# Substitutions in a nanobody against a Microvirga DUF2171 protein

The target is a DUF2171 domain-containing protein from Microvirga: MINLDKIHKGMDVVTSDDHRLGTVREVMEHVLFLNDVEAVSEFNKTSVPMIWIIGIDDAVRLAKSREQVEKEWHAGPRSGL

The starting binder is a nanobody: QVQLQESGGGSVQAGGSLRLSCVASGSVTRFVLMDWYRQAPGKQRELVAGISTSGKILYGDFVKGRFTISRDNAKNTVYLQMDSLKPEDTAVYYCAANAMLSSSDYEYYWGHGTQVTVSS

Predicted structure:
């Protein structure tokens, strides 16, 4: 179980292959909202599901690679489930 | 479709005030985040202020207490009160919103922008 109390505004959010997606803005319900998202999505996505989080240390770490995130964001909601 | 419509821009002398408004509409469950960005010629777009439905507020470092963001959730409207304006605040100001389309589907939308010009 991931300790959500470790998530703080401003922490880097990184992919499984260590690419930075952005920074933590706010956690609401089951979604992690991001600031400073570099242009990684053509569909204007600035959030990731909390279930993608695999670890939290000096950064929030996702179970998906940058390529996987971009495919999920590019494909839209149906493919992201 | 989601639409964001800014208003309240214009020209003002240094030291003056302006109040920007942005009305969000569309077939969405709710607007979760509502933000103001600005972009001056030759510069990258930068966050001015943001406010979430939980009431958490962010300001860009350059704001230094001169601007105040607020929102009216019933009207899906976000406001930016800009006081003590300086010539370097001259930019196009954009409304933006993160909208919940469904329980697992969130998308970020941009308005068309409103010009703010601050003269010496």
């Amino acid at each position: 179980m991931i300790n959500l109390d470790k998530i703080h505004k401003g922490m880097d959010v990184v992919t499984s292959d260590d690419h930075r997606l952005g920074t933590v803005r706010e956690v609401m319900e089951h979604v992690l909202f991001l600031n400073d998202v570099e242009a990684v999505s053509e569909f204007n996505k600035t959030s990731v599901p909390m279930i993608w989080i695999i670890g939290i240390d000096d950064a929030v770490r996702l179970a998906k690679s940058r390529e996987q995130v971009e495919k999920e964001w590019h494909a839209g909601p149906r493919s992201g489930l | 479709q989601v639409q964001l419509q800014e208003s309240g821009g214009g020209s003002v002398q240094a030291g003056g005030s302006l109040r920007l408004s942005c009305v969000a509409s569309g077939s969405v469950t709710r607007f979760v985040l509502m933000d103001w960005y600005r972009q001056a010629p030759g510069k990258q777009r930068e966050l001015v202020a943001g406010i979430s439905t939980s009431g958490k507020i962010l300001y860009g470092d350059f704001v230094k207490g001169r601007f105040t963001i607020s929102r009216d959730n019933a009207k899906n409207t976000v406001y930016l009160q800009m006081d003590s304006l300086k010539p370097e605040d001259t930019a196009v100001y954009y409304c933006a919103a993160n909208a919940m389309l469904s329980s697992s589907d969130y998308e970020y939308y941009w308005g068309h922008g409103t010009q703010v010009t601050v003269s010496s």

Residues are numbered sequentially along each chain, without an antibody numbering scheme. All structures and binding outcomes here are computed predictions, and none is measured.

The site centres on target strands that place hydrophobic Met28, Val31 and Phe33 beside charged Arg25 and Glu26, with Asn44 and Lys45 in a nearby loop. Of the nanobody's three binding loops, CDR1 meets target Arg25, Met28 and Phe33, CDR2 meets Arg25 and Glu26, and CDR3 reaches from the hydrophobic patch to Lys45. Each trial makes substitutions in the running best, which is initially the starting binder.

## Trial 1

Scoring Asp35 to Gln, Gly50 to Ile and Asn98 to Ile suggests poorer predicted binding to the target. The nanobody adopts a different pose, with its Ile50 against target Met28 and Phe33. CDR1 loses the salt bridge from position 35 to target Arg25, and CDR3 loses the hydrogen bond from position 98 to target Thr46. The new packing apparently does not compensate.

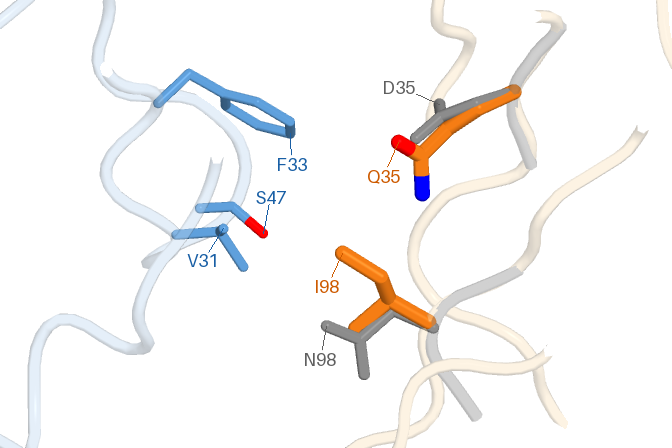
Asn98 to Ile and Asp35 to Gln near target Val31 and Phe33, with the old binder overlaid on the new pose, old side chains gray, new ones orange and target residues blue. Here and below, any dashes link polar atoms that lie close in one sampled model; the description keeps to bonds found in a majority of the models.

## Trial 2

If Ser104 to Val and Tyr106 to Val are made, binding is expected to be poorer. In CDR3, Val106 keeps tyrosine's contacts with target Val31 and Phe33 and adds a backbone hydrogen bond to Lys45, while position 104 still has no steady partner. In CDR2, however, Ser52, Ser54 and Lys56 all release target Glu26, which may explain the decline.

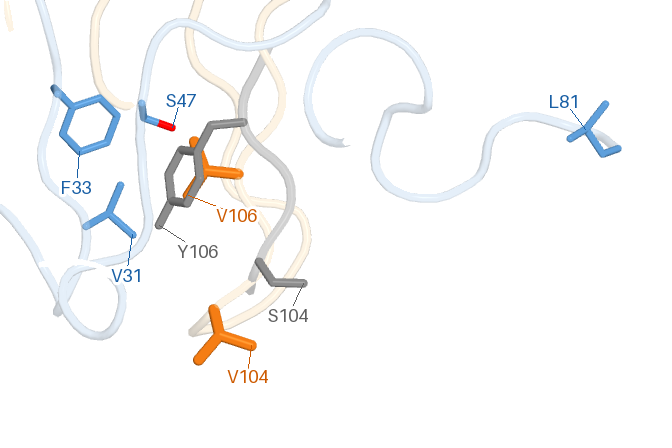
Tyr106 to Val and Ser104 to Val, with target Val31, Phe33 and Ser47.

## Trial 3

The variant with Leu33 to Val, Ser54 to Asn and Tyr106 to Asp is predicted to bind far less avidly than the running best. It cannot be placed reliably on the target. Binder Leu33 and Tyr106 ordinarily cover target Phe33, so shortening one and charging the other plausibly spoils the packing.

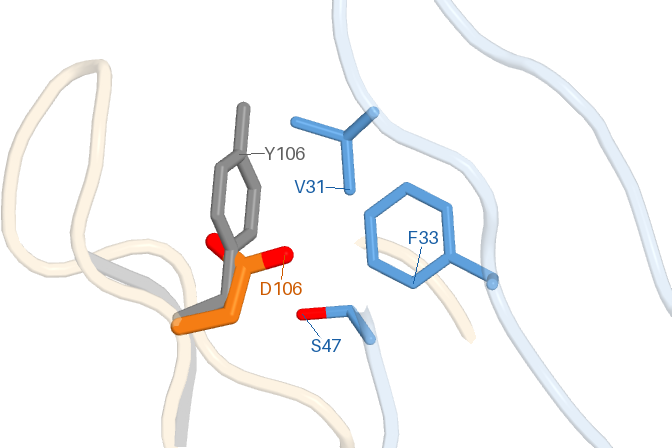
Tyr106 to Asp, overlaid on the earlier pose beside target Val31 and Phe33.

## Trial 4

Judged against the running best, the variant with Leu58 to Met, Ser104 to Ala and Asp105 to Asn has a predicted hold that is neither firmer nor looser. In CDR2, Met58 keeps leucine's contact with target Arg25 and also reaches Lys9 and Asn35. Binder Asn105 trades a salt bridge with target Lys45 for a hydrogen bond. Gain and loss may cancel, and the starting binder remains the running best.

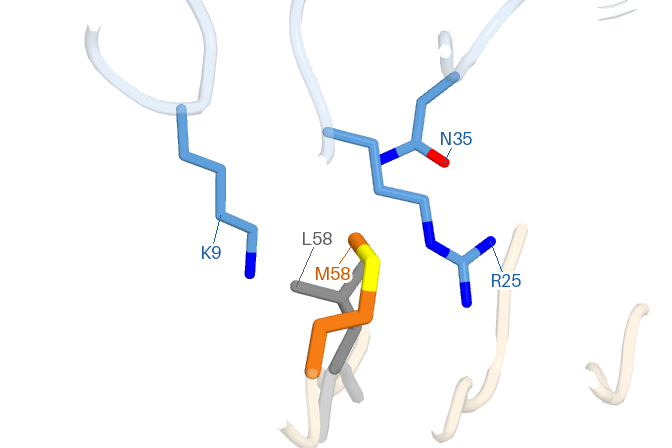
Leu58 to Met, with target Lys9, Arg25 and Asn35.

## Trial 5

The modelled interface after Leu33 to Asn and Ser52 to Arg is plausibly much less stable. No dependable pose emerges. Asparagine is a polar replacement for a leucine lying against target Arg25 and Phe33. Arginine complements target Glu26 in charge, but may be too long for the space where serine makes its hydrogen bond.

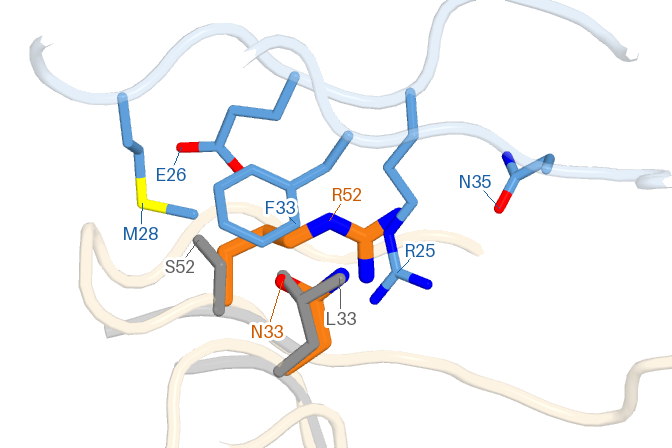
Ser52 to Arg and Leu33 to Asn, overlaid on the earlier pose beside target Arg25, Glu26 and Phe33.

## Trial 6

Scoring Asp35 to Phe and Asp105 to Ser suggests poorer predicted binding. The pose is uncertain. In the running best, these aspartates form salt bridges with target Arg25 and Lys45 respectively, so lost charge pairing is a reasonable explanation.

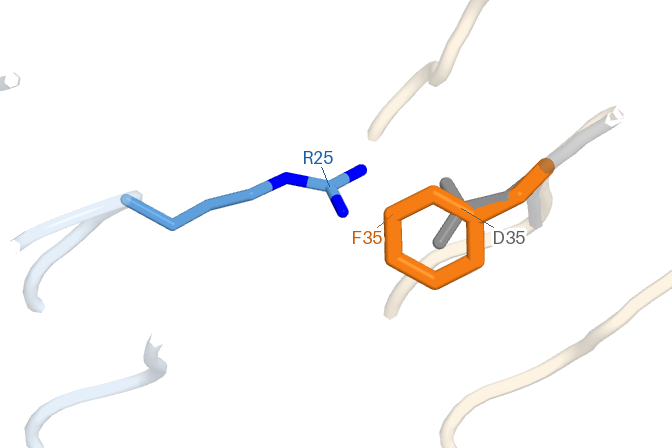
Asp35 to Phe, overlaid on the earlier pose beside target Arg25.

## Trial 7

If Leu33 to Val and Tyr106 to Phe are made, binding is expected to be poorer. Both substitutions are conservative, yet the model finds no convincing placement. Valine may fall short of target Arg25 and Phe33, although its effect cannot be separated from the loss of the tyrosine hydroxyl.

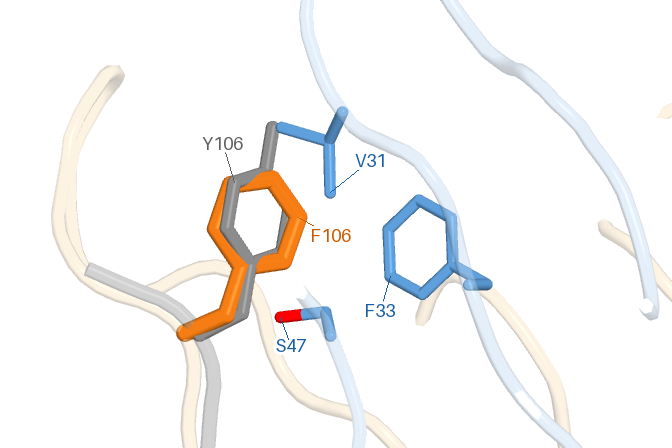
Tyr106 to Phe, overlaid on the earlier pose beside target Val31 and Phe33.

## Trial 8

The variant with Leu33 to Asp, Ser52 to Gln and Ser54 to Gly is predicted to bind far less avidly than the running best. Its position on the target is unresolved. The original pose would put a carboxylate against target Phe33 and lack both serine hydroxyls near target Glu26, and either change could be costly.

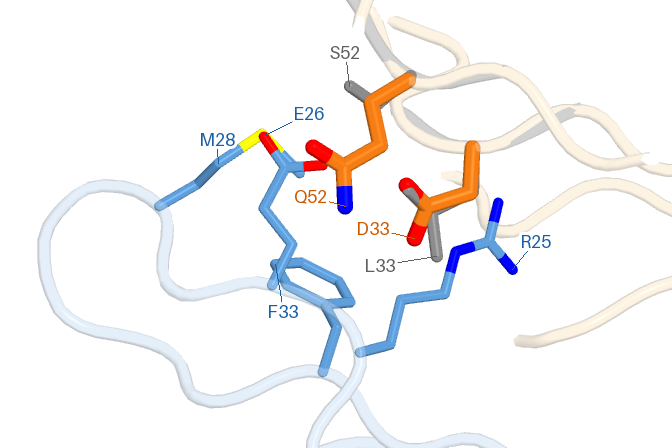
Leu33 to Asp and Ser52 to Gln, overlaid on the earlier pose beside target Glu26 and Phe33.

## Trial 9

Judged against the running best, the variant with Asn98 to Asp and Asp105 to Gly has a much looser predicted hold. No reliable complex is modelled. Binder Asn98 normally lies against target Phe33 and hydrogen-bonds to Thr46, a setting that may not tolerate a charge. Glycine also removes the salt bridge to target Lys45.

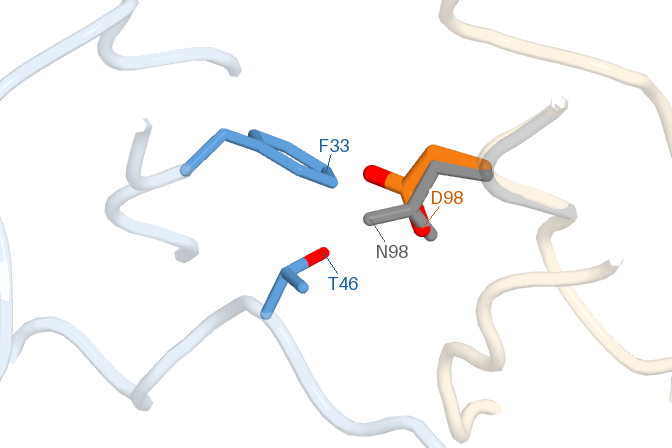
Asn98 to Asp, overlaid on the earlier pose beside target Phe33 and Thr46.

## Trial 10

The modelled interface after Leu33 to Thr and Ser52 to Trp is plausibly much less stable. Without a trustworthy pose, the old contacts are the only guide. Threonine offers target Phe33 less hydrophobic surface than leucine does, and tryptophan probably crowds target Glu26.

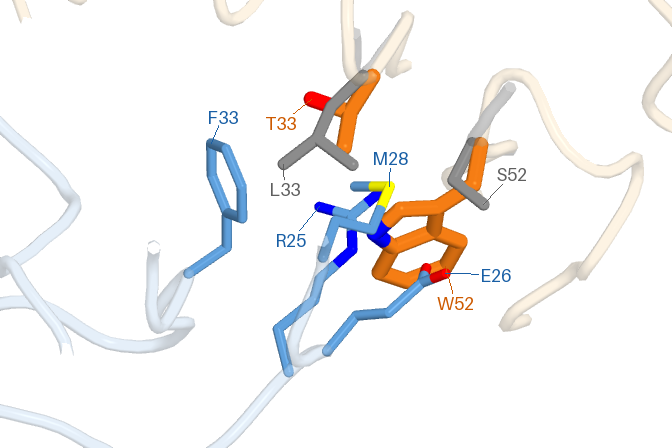
Leu33 to Thr and Ser52 to Trp, overlaid on the earlier pose beside target Glu26 and Phe33.

## Trial 11

Scoring Tyr106 to Val and Tyr108 to His suggests better predicted binding, and both substitutions enter the running best. Binder Val106 still covers target Val31 and Phe33. Binder His108 keeps the backbone hydrogen bond to target Asn44 and rests against Lys45 in place of Thr46.

The pose shifts, bringing binder Leu33 onto target Met28, and framework Tyr37 and Arg45 onto the target's helical Val40 and Ser41. This broader packing may outweigh the losses, which include the hydrogen bond from binder Asn98 to target Thr46 and the salt bridge from binder Asp105 to target Lys45. Val106 also appears in the poorer variant of trial 2, so its value seems to depend on what accompanies it.

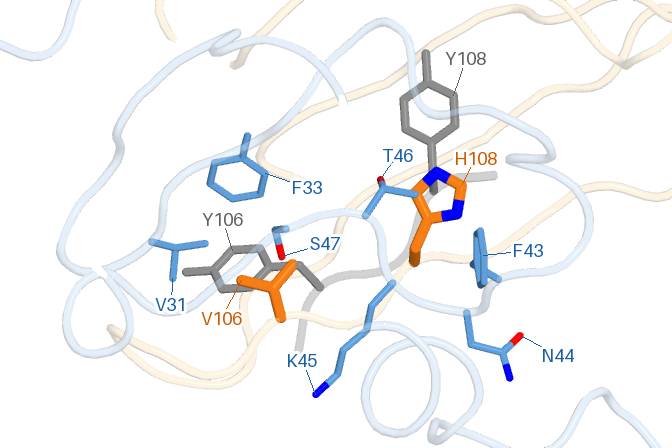
Tyr106 to Val and Tyr108 to His, with target Val31, Phe33, Asn44 and Lys45.

## Trial 12

If Ser103 to Met and Ser104 to Val are made, binding is expected to be poorer. Binder Ser103 lies against target Glu29 and forms a backbone hydrogen bond with His30, whereas methionine only grazes them. Binder Val104 finds no steady partner. Loosening this stretch of CDR3 seems to cost more than a salt bridge gained between binder Glu107 and target Lys45 returns.

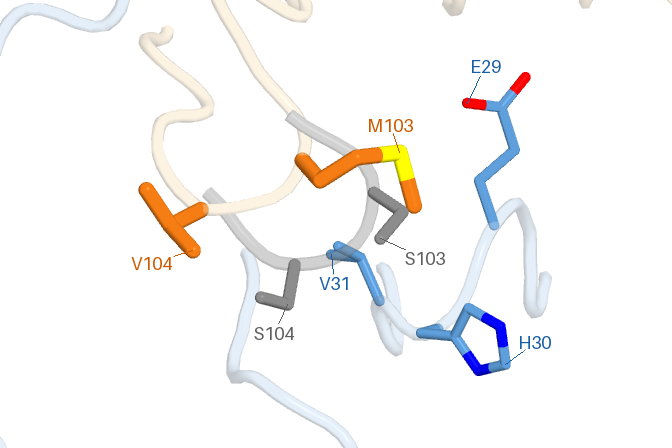
Ser103 to Met and Ser104 to Val, with target Glu29, His30 and Val31.

## Trial 13

The variant with Gly50 to Asn, Asn98 to Gln and Ser102 to Gly is predicted to bind far less avidly than the running best. It has no well-defined pose. Binder Gly50 and Ser102 make only marginal contact, while Asn98 sits against target Phe33. A longer amide may fit poorly there, but the contacts do not single out a cause.

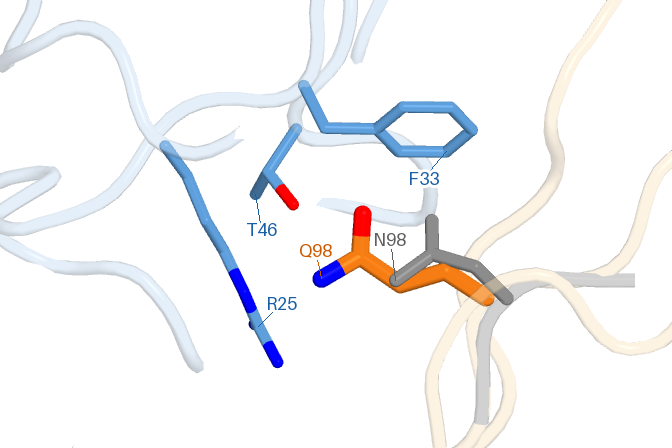
Asn98 to Gln, overlaid on the earlier pose beside target Arg25, Phe33 and Thr46.

## Trial 14

Judged against the running best, the variant with Asn98 to Asp and Met100 to Pro has a much looser predicted hold. Its placement is unreliable. Binder Met100 spreads across target Met28, Glu29, Val31 and Phe33. Proline lacks that reach and may distort CDR3, while aspartate again brings charge to the hydrophobic patch.

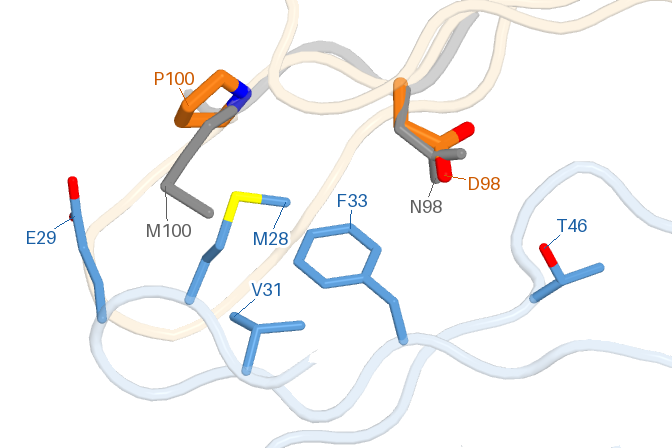
Met100 to Pro and Asn98 to Asp, overlaid on the earlier pose beside target Met28, Val31 and Phe33.

## Trial 15

The modelled interface after Asp35 to Gln, Leu58 to Ile and Tyr109 to Lys is plausibly much less stable. No clear pose is found. The first two positions normally engage target Arg25, and the third meets target Pro77. As in trials 1 and 6, removal of the Asp35 salt bridge accompanies a decline, though never as the only change.

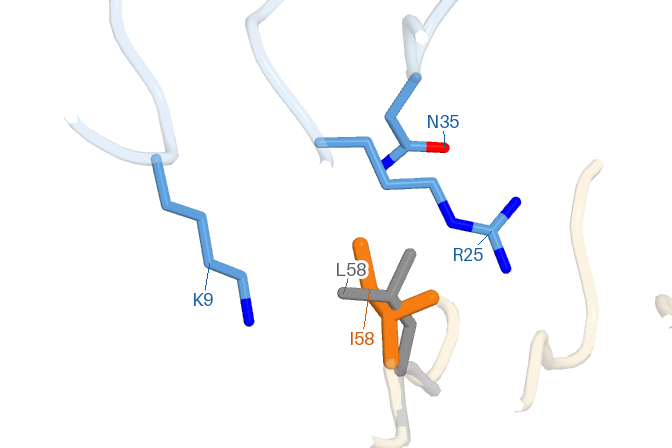
Leu58 to Ile, overlaid on the earlier pose beside target Lys9, Arg25 and Asn35.

## Trial 16

Scoring Asn98 to Asp, Ser104 to Asp and His108 to Tyr suggests much poorer predicted binding. The nanobody settles differently: its Asp98 leaves target Phe33, and its Tyr108 touches target Lys45 but lacks the backbone bond to Asn44. The added carboxylates may disfavor the approach of CDR3 to the hydrophobic patch.

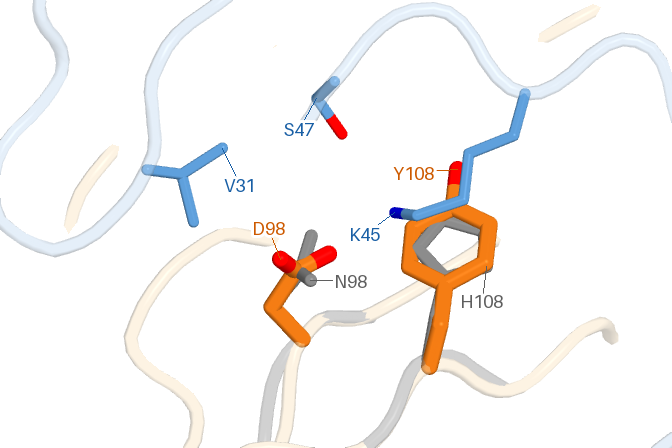
His108 to Tyr and Asn98 to Asp near target Val31, Lys45 and Ser47, with the old binder overlaid on the new pose.

## Trial 17

If Asn98 to Asp, Val106 to Tyr and His108 to Tyr are made, binding is expected to be much poorer. The variant undoes trial 11 and so differs from the starting binder only by Asp98. Unlike that binder it has no credible pose, which suggests that a charge beside target Phe33 is harmful in itself.

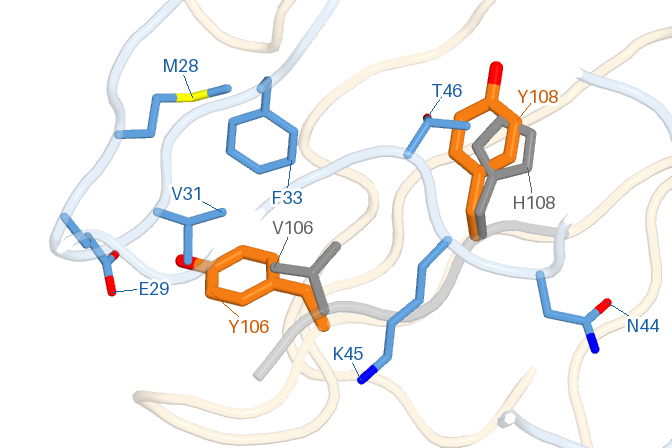
His108 to Tyr and Val106 to Tyr, overlaid on the earlier pose beside target Val31, Phe33, Asn44 and Lys45.

## Trial 18

The variant with Ile51 to Trp, Leu58 to Gln and Ser104 to Val is predicted to bind more avidly than the running best, and all three substitutions are carried forward. Binder Gln58 stays against target Arg25 and adds hydrogen bonds to Lys9 and Asn35, which a leucine side chain cannot make. Binder Val104 now rests on target His30, while Trp51, like isoleucine, only brushes target Arg25. The new hydrogen bonds are an attractive explanation, but no variant isolates them.

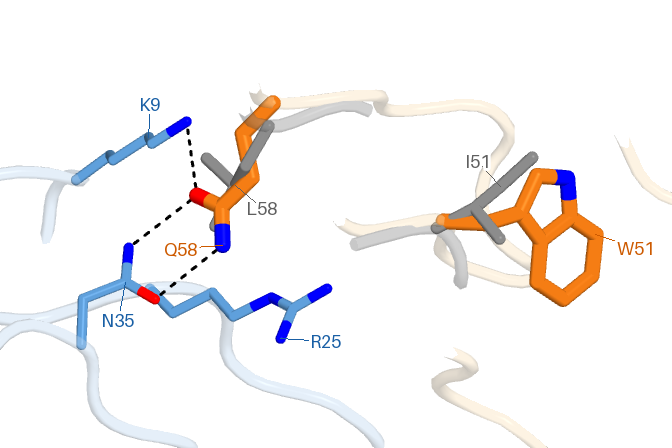
Leu58 to Gln and Ile51 to Trp, with target Lys9, Arg25 and Asn35.

## Trial 19

Judged against the running best, the variant with Gly50 to Asp, Met100 to Tyr and His108 to Asp has a much looser predicted hold. The model cannot settle on a pose. A rigid ring may fit target Val31 and Phe33 less well than flexible methionine does. Placing aspartates near target Arg25 and Lys45 evidently does not rescue the combination.

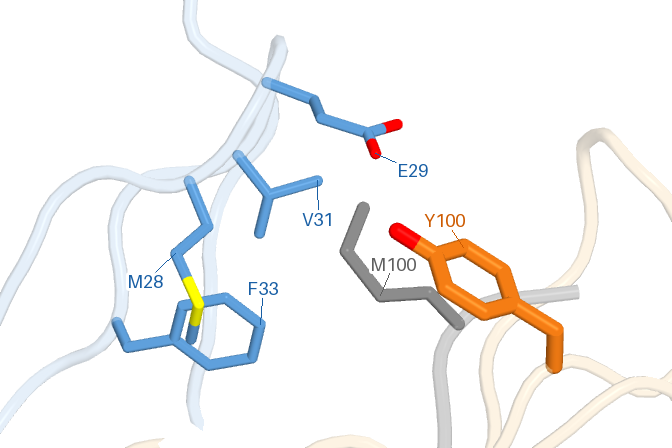
Met100 to Tyr, overlaid on the earlier pose beside target Glu29, Val31 and Phe33.

## The resulting design

The best design overall comes from trial 18: QVQLQESGGGSVQAGGSLRLSCVASGSVTRFVLMDWYRQAPGKQRELVAGWSTSGKIQYGDFVKGRFTISRDNAKNTVYLQMDSLKPEDTAVYYCAANAMLSSVDVEHYWGHGTQVTVSS

It carries Ile51 to Trp, Leu58 to Gln, Ser104 to Val, Tyr106 to Val and Tyr108 to His. It is predicted to bind far better than the starting nanobody, and its interface is modelled with confidence.

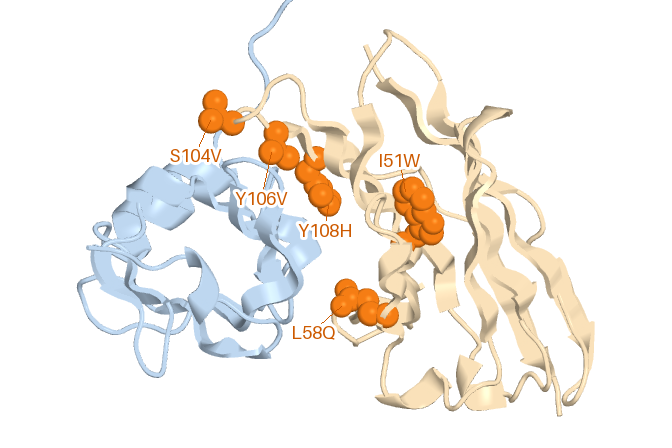
The final complex, with the target pale blue, the binder pale orange and the side chains that differ from the start as orange spheres.

## What this target wants from a binder

The predictions favor uncharged cover for target Met28, Val31 and Phe33, supplied by the binder's hydrophobic Val32, Leu33, Met100 and Val106 and the neutral amide of Asn98.

Around that patch they favor matched polar groups: an acid at binder position 35 for target Arg25, small hydroxyl side chains at 52 and 54 for target Glu26, and glutamine at 58 for target Lys9 and Asn35. At the edges, binder Ser103 and Val104 meet target His30, His108 meets target Lys45, and the framework lies against target Val40 and Ser41.

The predictions disfavor variants that shorten Leu33 or make it polar, enlarge Ser52, neutralize Asp35, or replace Asn98 or Met100. Because substitutions come in groups, most of these lessons are inferences from recurring patterns. The most direct is to avoid aspartate at binder position 98.